# A helical minibinder against a bacterial YecA family protein

The target is a bacterial YecA family protein, and the binder is a 70-residue miniprotein. Every structure and binding outcome here comes from computation, not experiment.

Target sequence: MTTHPLPGYTELNEALGTAQSGYQASQVHGLLCGLLCGNPETHPEWERLVLGTKKSQTIHRLLQTMYEISAKQLHEFSFEFHLLLPSDDQDIHTRTEALGLWCQGFLTGLKLTQISLIEREPSELTDTLNDIIEVAQINYEDAEETEENEGAYVELAEYVRLAILMIYQELRQEPKSEANDKND

Starting binder: SKEWFLKLAEKRVRLLIILKENMIKKIEDAAEAGDFAEAKEALRRYLKQKDAIDESREKYVEKVEELLRQ

Predicted structure:
């Protein structure tokens, strides 16, 4: 895609802050992608997870756009899929925090779809999910502005991007026979 | 650390291989089942993305090899 139709990070993040939602924009995008990888039909009113009872036409429009673009990119395994993260002119502490929150949101969204991940045999999927858990727990408070930390952030963000594409592929397009017992 | 970066680069290469292999398997499984509408759609998705996947994998294979020589 030659354009980036996802909502702007700053626009969404400021709107969420004004509404006192308690979420950062990266966390919301992660949450959505977790739902999409698992089963978005379990939460057709997913925006309530972000807003509760609050109303905001601005946030509603931004979340709808984010849903439409993310769902399309994941369904097509688009290599243009990207994480909603602060721009590269933000300090490394802010960007690393946002990446961790993205992964925390993702794990929350995936868990909410009630997919059984514990009973799976060790595999590339389970290894990859464990890596997302590690990224979600990164201590960003000590991150310094260095070329090494800048490179580490870039490599990690790219890893997470590819990991999400693979997780979507494994969970949403599993063969019917892996659904297992037909006598449920 | 450098060990952490090496492991991450190797994991990226592995993910890119798996992404491609899974896309190919979907085409093969659909064709074997005689579901040619699904096989055609799976092929379209694969062809749309394969060059970007291959380019990224080649780049990261080179990165892994460089790090291992240090």
């Amino acid at each position: 895609m030659t354009t980036h139709p996802l909502p702007g990070y700053t626009e969404l993040n400021e709107a969420l802050g004004t509404a006192q939602s308690g979420y950062q924009a990266s966390q919301v995008h992660g949450l959505l992608c977790g739902l999409l990888c698992g089963n978005p039909e379990t939460h057709p009113e997913w925006e309530r997870l972000v807003l509760g009872t609050k109303k905001s036409q601005t946030i509603h429009r931004l979340l709808q756009t984010m849903y439409e673009i993310s769902a399309k990119q994941l369904h097509e395994f688009s290599f243009e899929f990207h994480l909603l993260l602060p721009s590269d002119d933000q300090d490394i502490h802010t960007r690393t925090e946002a990446l961790g929150l993205w992964c925390q949101g993702f794990l929350t969204g995936l868990k909410l779809t009630q997919i059984s991940l514990i009973e799976r045999e060790p595999s590339e999927l389970t290894d990859t999910l464990n890596d997302i858990i590690e990224v979600a727990q990164i201590n960003y408070e000590d991150a310094e502005e260095t070329e090494e930390n800048e490179g580490a952030y870039v490599e990690l963000a790219e890893y997470v991007r590819l990991a999400i594409l693979m997780i979507y592929q494994e969970l949403r397009q599993e063969p019917k026979s892996e659904a297992n017992d037909k006598n449920d | 650390s450098k060990e952490w970066f090496l492991k991450l680069a190797e994991k990226r290469v592995r993910l890119l291989i798996i992404l491609k292999e899974n896309m190919i398997k979907k085409i093969e499984d659909a064709a074997e089942a005689g579901d040619f509408a699904e096989a055609k759609e799976a092929l379209r998705r694969y062809l749309k993305q394969k060059d970007a996947i291959d380019e990224s994998r080649e780049k990261y294979v080179e990165k892994v090899e460089e790090l291992l020589r240090q």

The binder's first helix lies along the target helix bearing Tyr159, Leu162 and Met166, presenting Leu8, Leu15, Leu16 and Leu19. Its second helix meets the target's Glu76 and the loop containing Phe77 and Phe79. Salt bridges join binder lysines and arginines to acidic target residues around the site.

Residues numbered up to 70 belong to the binder, and all higher numbers to the target. Each candidate is built on and compared with the baseline, the best design so far.

## 1. K63A

K63A, in the second helix, decreases predicted affinity. Lys63 forms a salt bridge with the target's Glu155, whereas alanine makes no lasting contact. The distant Arg44–Glu76 bridge and Lys26's packing on Gln173 also disappear. Removing a positive charge beside an acidic surface is a plausible cause.

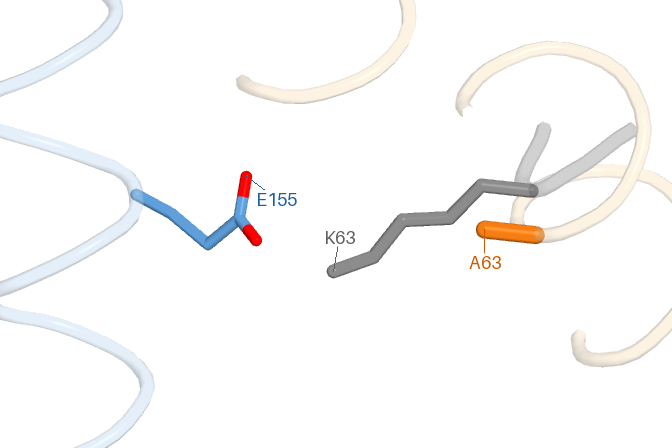
K63A and the target's Glu155, with the old side chain in gray, the new one in orange and target residues in blue. In every panel, a dashed line is a polar contact in that particular model; the text follows the consensus of the predictions, so the two can differ.

## 2. F5V

Predicted binding is weaker with F5V. Phe5, near the start of the first helix, rests on the target's Ala152, and valine loses that contact. Covering so small a target side chain probably requires the reach of a larger group.

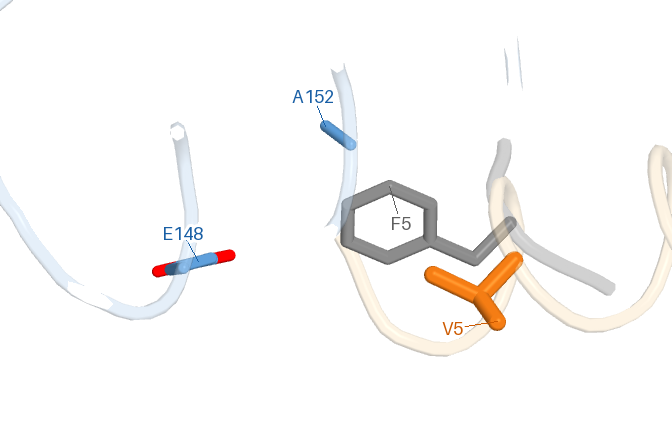
F5V with the target's Glu148 and Ala152.

## 3. L15V, L19I and N22Y

Together, L15V, L19I and N22Y are computed to be strongly unfavorable, and the model cannot place the binder reliably. In the baseline, Leu15 sits against Tyr159, Leu162, Ala163 and Met166, Leu19 against Leu165 and Met166, and Asn22 hydrogen-bonds to Gln169 and Glu170. Three successive helical turns change at once, so no single mutation can be blamed.

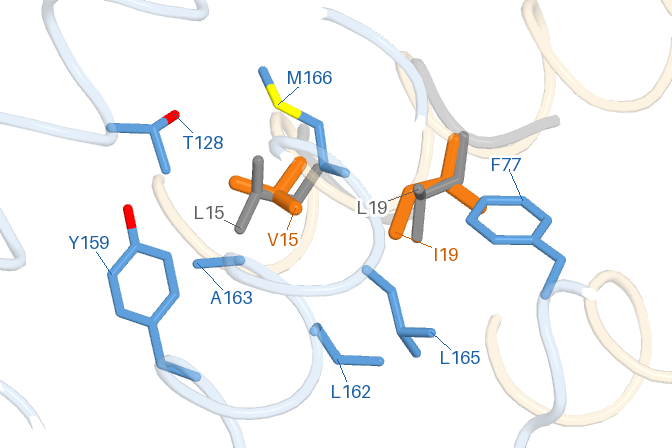
L15V and L19I near the target's Tyr159, Leu162, Leu165 and Met166.

## 4. L19Q

L19Q makes the binder far less likely to bind, by the model, and leaves its orientation uncertain. Leu19 covers the nonpolar side chains of Leu165 and Met166. Glutamine probably pays to shed water there without finding hydrogen-bond partners in return.

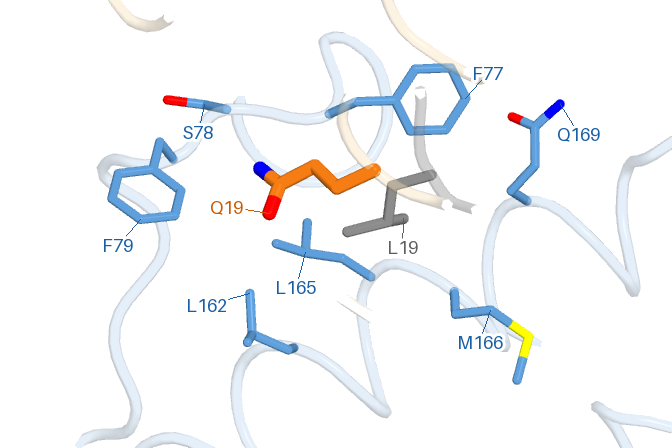
L19Q with the target's Leu162, Leu165, Met166 and Gln169.

## 5. N22L

N22L is predicted to be deleterious. Asn22's hydrogen bonds to Gln169 and Glu170 give way to leucine packing against Phe77 and Glu170. Nearby, Leu19 gains contact with Phe77 but loses its backbone hydrogen bond to Gln169, which now bonds to Lys26. The added packing apparently does not repay the lost polar interactions.

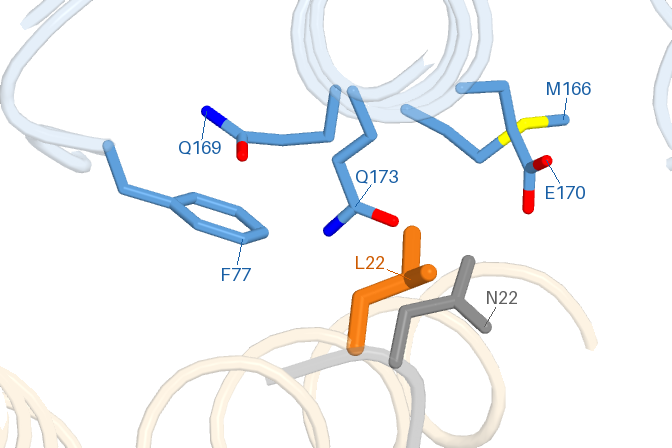
N22L with the target's Phe77, Gln169 and Glu170.

## 6. L16R

With L16R, predicted affinity decreases sharply and no dependable binding mode emerges. Leu16 touches both Phe79 and Leu162, linking the target's loop and helix. A bulky, charged guanidinium group is probably hard to accommodate between these hydrophobic residues.

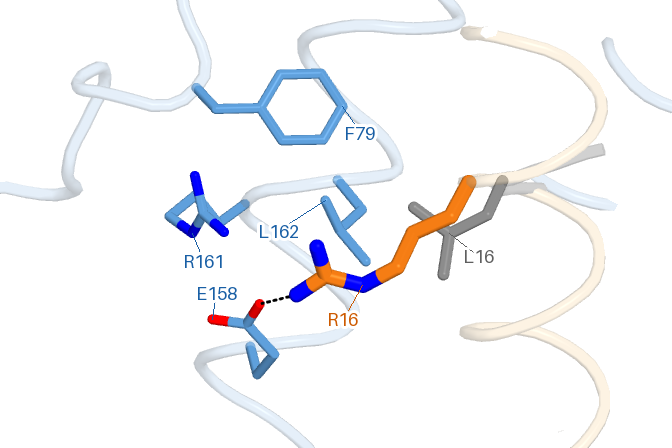
L16R with the target's Phe79, Glu158, Arg161 and Leu162.

## 7. K48R

K48R, in the second helix, is computed to be unfavorable. Neither side chain contacts the target consistently. Elsewhere, the Arg44–Glu76 bridge and Phe5's contact with Ala152 vanish, as does a potentially repulsive approach of Glu41 to Glu76. The contacts at position 48 itself do not explain the result.

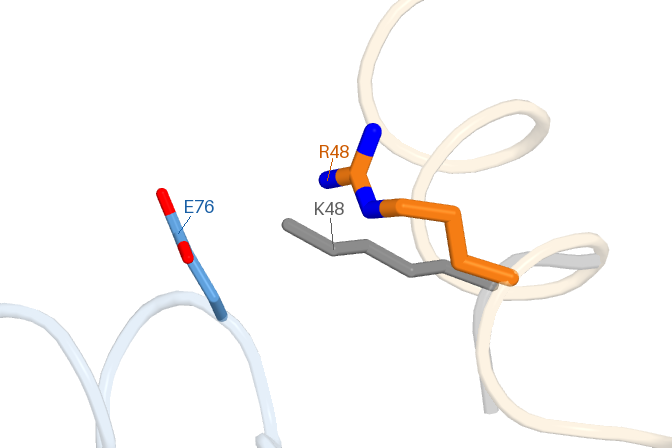
K48R and the target's Glu76.

## 8. M23F

Predicted binding is much weaker for M23F, with no well-defined complex. Met23 lies against the target's Phe77. Phenylalanine is also hydrophobic, so shape is the likelier problem: a rigid ring may not fit where flexible methionine does.

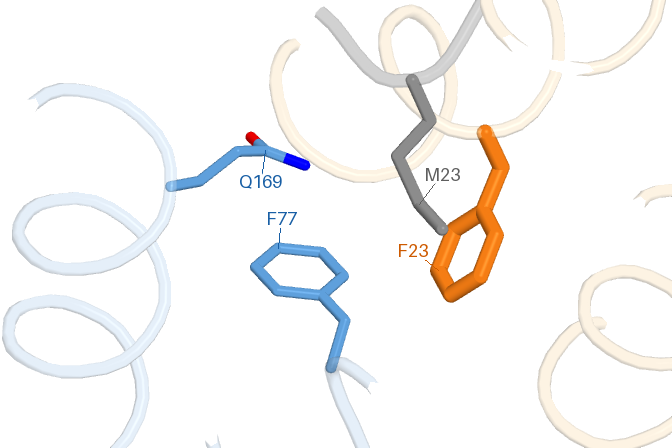
M23F with the target's Phe77 and Gln169.

## 9. L8E

L8E is predicted to be highly deleterious, and the binder no longer settles in a credible position. Leu8 nestles against Glu155, Leu156 and Tyr159. Glutamate would bring a negative charge into this largely nonpolar contact and beside Glu155, probably incurring both desolvation and repulsion.

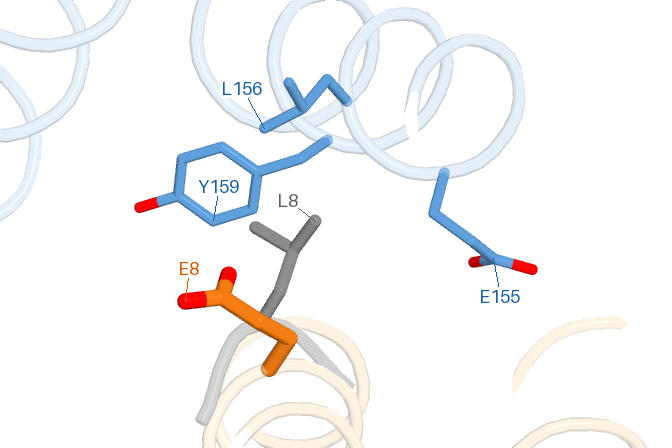
L8E with the target's Glu155, Leu156 and Tyr159.

## 10. L15K

The L15K candidate is less likely to bind, by the model. Lysine keeps contact with Tyr159 and Met166, forms a salt bridge with Glu124, and hydrogen-bonds to Thr128 and Tyr159. However, it gives up leucine's packing on Leu162 and Ala163. Reaching polar partners may soften the cost of the charge, but seems not to replace a filled hydrophobic patch.

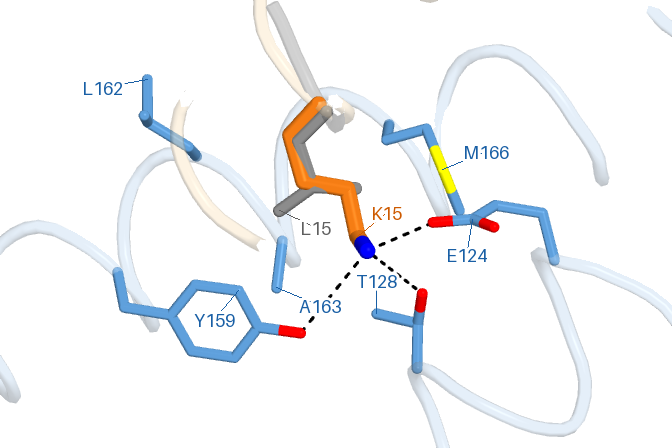
L15K with the target's Glu124, Thr128, Tyr159, Leu162, Ala163 and Met166.

## 11. K26D

K26D greatly increases predicted affinity and becomes the baseline. Lys26, late in the first helix, lies against Gln173 and hydrogen-bonds to its backbone. Aspartate also hydrogen-bonds to Gln173, and far away Tyr60 gains a hydrogen bond to Glu155. These modest changes do not readily explain so large a gain, though the binder may seat differently.

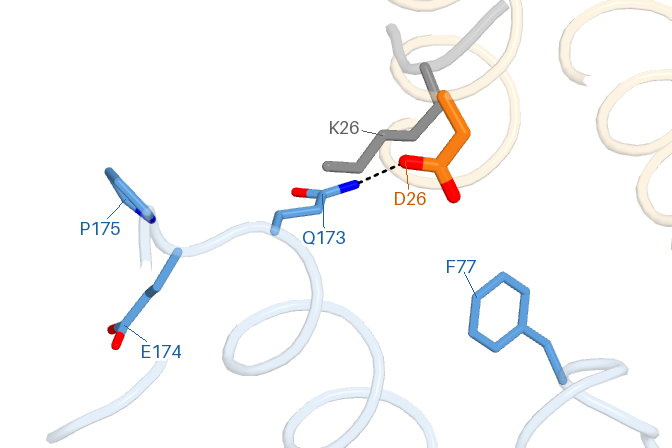
K26D with the target's Phe77, Gln173, Glu174 and Pro175.

## 12. D26W

D26W is predicted to be beneficial and is carried forward. Aspartate's hydrogen bond to Gln173 is replaced by tryptophan packing against Phe77, Arg172 and Gln173, while Arg12 loses its salt bridge to Glu158. The broad indole ring probably helps by spanning the target's loop and helix end. The previous gain evidently did not require a negative charge here.

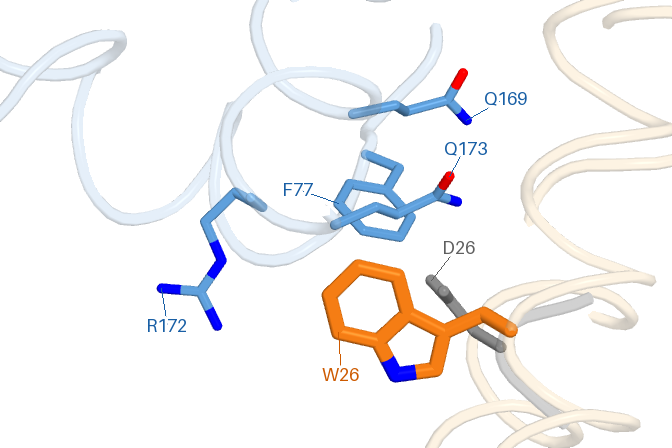
D26W with the target's Phe77, Arg172 and Gln173.

## 13. K11E, R44K and S56R

Combining K11E, R44K and S56R makes predicted binding much weaker. Glu11 still touches Tyr159, but faces Asp131 with a like charge where lysine formed a salt bridge. Lys44 loses arginine's bridge to Glu76. Arg56 retains contact with Phe79 and pairs with Glu158, yet also approaches the positive Arg161. Poorer charge matching is a reasonable explanation, although the individual effects cannot be separated.

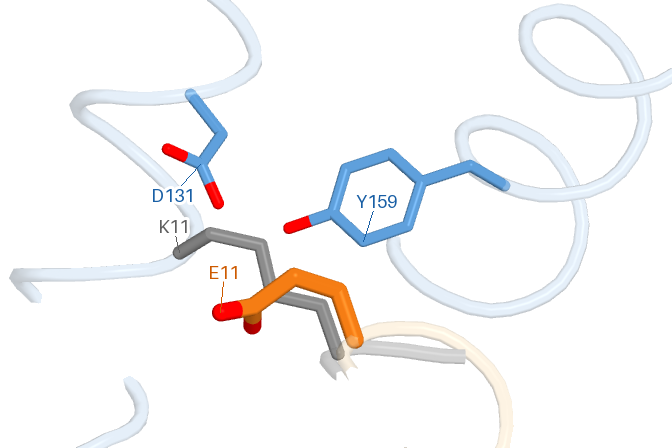
K11E with the target's Asp131 and Tyr159.

## 14. W26Q, R45H and E65K

For W26Q, R45H and E65K together, predicted affinity decreases steeply. Gln26 retains none of tryptophan's contacts. His45 stays against Glu76 and hydrogen-bonds to its backbone, but loses arginine's packing on Phe77. Position 65 has no persistent target contact in either form. Gln49 also leaves Phe77, and the Arg44–Glu76 and Tyr60–Glu155 links break. Uncovering Phe77 may be a shared cause.

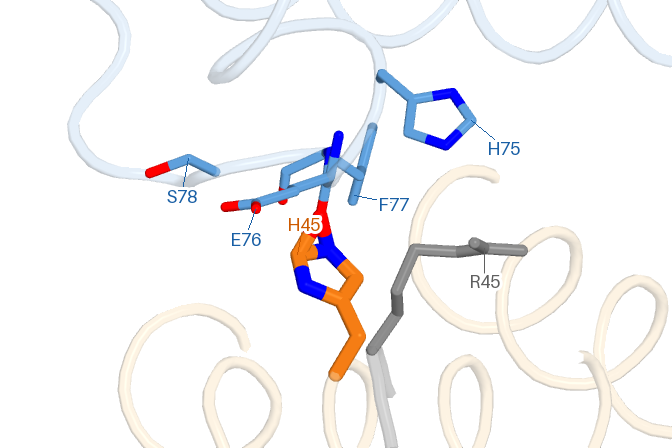
R45H with the target's His75, Glu76, Phe77 and Ser78.

## 15. S1D, L15F and L16H

The combination S1D, L15F and L16H is computed to be very unfavorable. Asp1 loses serine's glancing contact with Glu148. Phe15 keeps all of leucine's partners and adds Thr128, whereas His16 only grazes Phe79 and Leu162. Loosened packing at position 16 would agree with the L16R result, but crowding by Phe15 cannot be excluded.

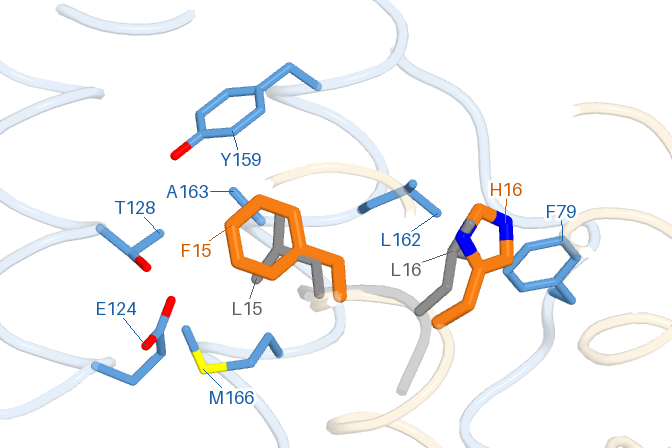
L15F and L16H with the target's Phe79, Thr128, Tyr159, Leu162 and Met166.

## 16. R12I, L19I and Q49N

With R12I, L19I and Q49N, predicted binding is stronger, and all three enter the baseline. Ile12 rests on Tyr159, giving up arginine's bridge to Glu155 and its packing on Glu158 and Leu162. Ile19 exchanges Leu165 for packing on Leu162 and Gln169, keeping Met166 and the backbone hydrogen bond to Gln169. Asn49 leaves Phe77 but preserves contact with Ser78 and the hydrogen bond to Phe79's backbone. Phe5 also settles against Glu148, Gly151 and Ala152.

Closer nonpolar packing may underlie the gain, though no single mutation can be credited. Isoleucine is tolerated at position 19 here, which casts suspicion on L15V or N22Y in candidate 3.

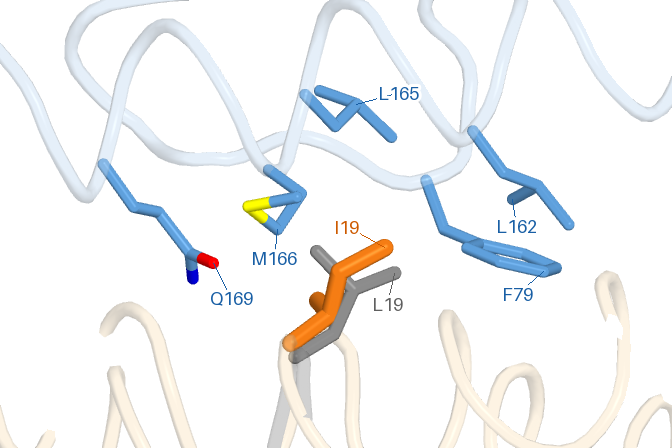
L19I with the target's Leu162, Leu165, Met166 and Gln169.

## 17. K11H, I12K and W26V

K11H, I12K and W26V are jointly predicted to be deleterious. His11 replaces the salt bridge to Asp131 with a hydrogen bond. Lys12 pairs with Glu155 and packs more widely than isoleucine, but Val26 merely brushes Gln173, leaving Phe77 and Arg172. The Lys48–Glu76, Tyr60–Glu155 and Ile19–Leu162 contacts also go. These losses apparently outweigh the gains, though their shares are unknown.

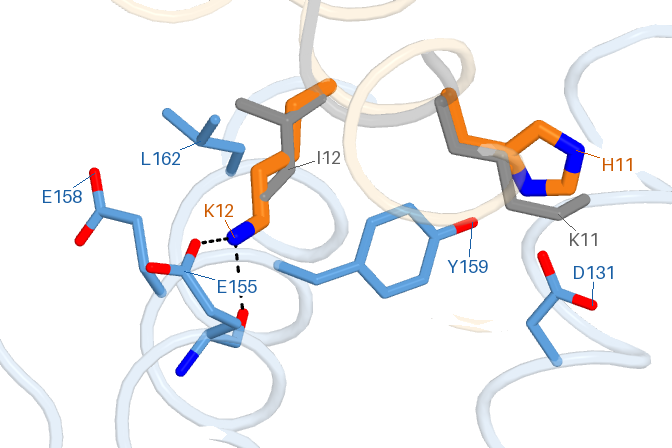
I12K and K11H with the target's Asp131, Glu155, Glu158, Tyr159 and Leu162.

## The resulting design

Candidate 16 is the best overall, differing from the start by R12I, L19I, K26W and Q49N. Its predicted binding is much stronger than the starting design's, and its interface is modelled with confidence.

Final binder: SKEWFLKLAEKIVRLLIIIKENMIKWIEDAAEAGDFAEAKEALRRYLKNKDAIDESREKYVEKVEELLRQ

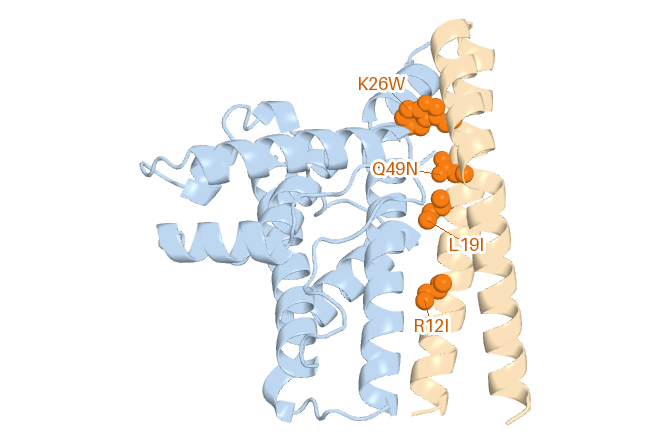
The final complex, with the target in pale blue, the binder in pale orange and side chains that differ from the start as orange spheres.

## What this target wants

The predictions favor an aliphatic stripe on the binder's first helix, covering the target's Leu156, Tyr159, Leu162, Met166 and Phe79. Leucine suits positions 8, 15 and 16, and leucine or isoleucine suits 19. Isoleucine at 12 fares well, but only as tested alongside other mutations. Toward the ends, the preferred residues are phenylalanine at 5 over Ala152, flexible methionine at 23 against Phe77, and tryptophan at 26 across Phe77, Arg172 and Gln173.

Around this stripe, the model favors matched polar groups: Asn22 for Gln169 and Glu170, an amide at 49 for Phe79's backbone, and Lys63 for Glu155. Lys11 facing Asp131 and Arg44 facing Glu76 also appear worth keeping, on less direct evidence.

The predictions argue against charged or polar side chains at 8, 15, 16 and 19, a rigid ring at 23, and shrinking position 5. New salt bridges, even on this acidic target, are not predicted to make up for lost hydrophobic packing.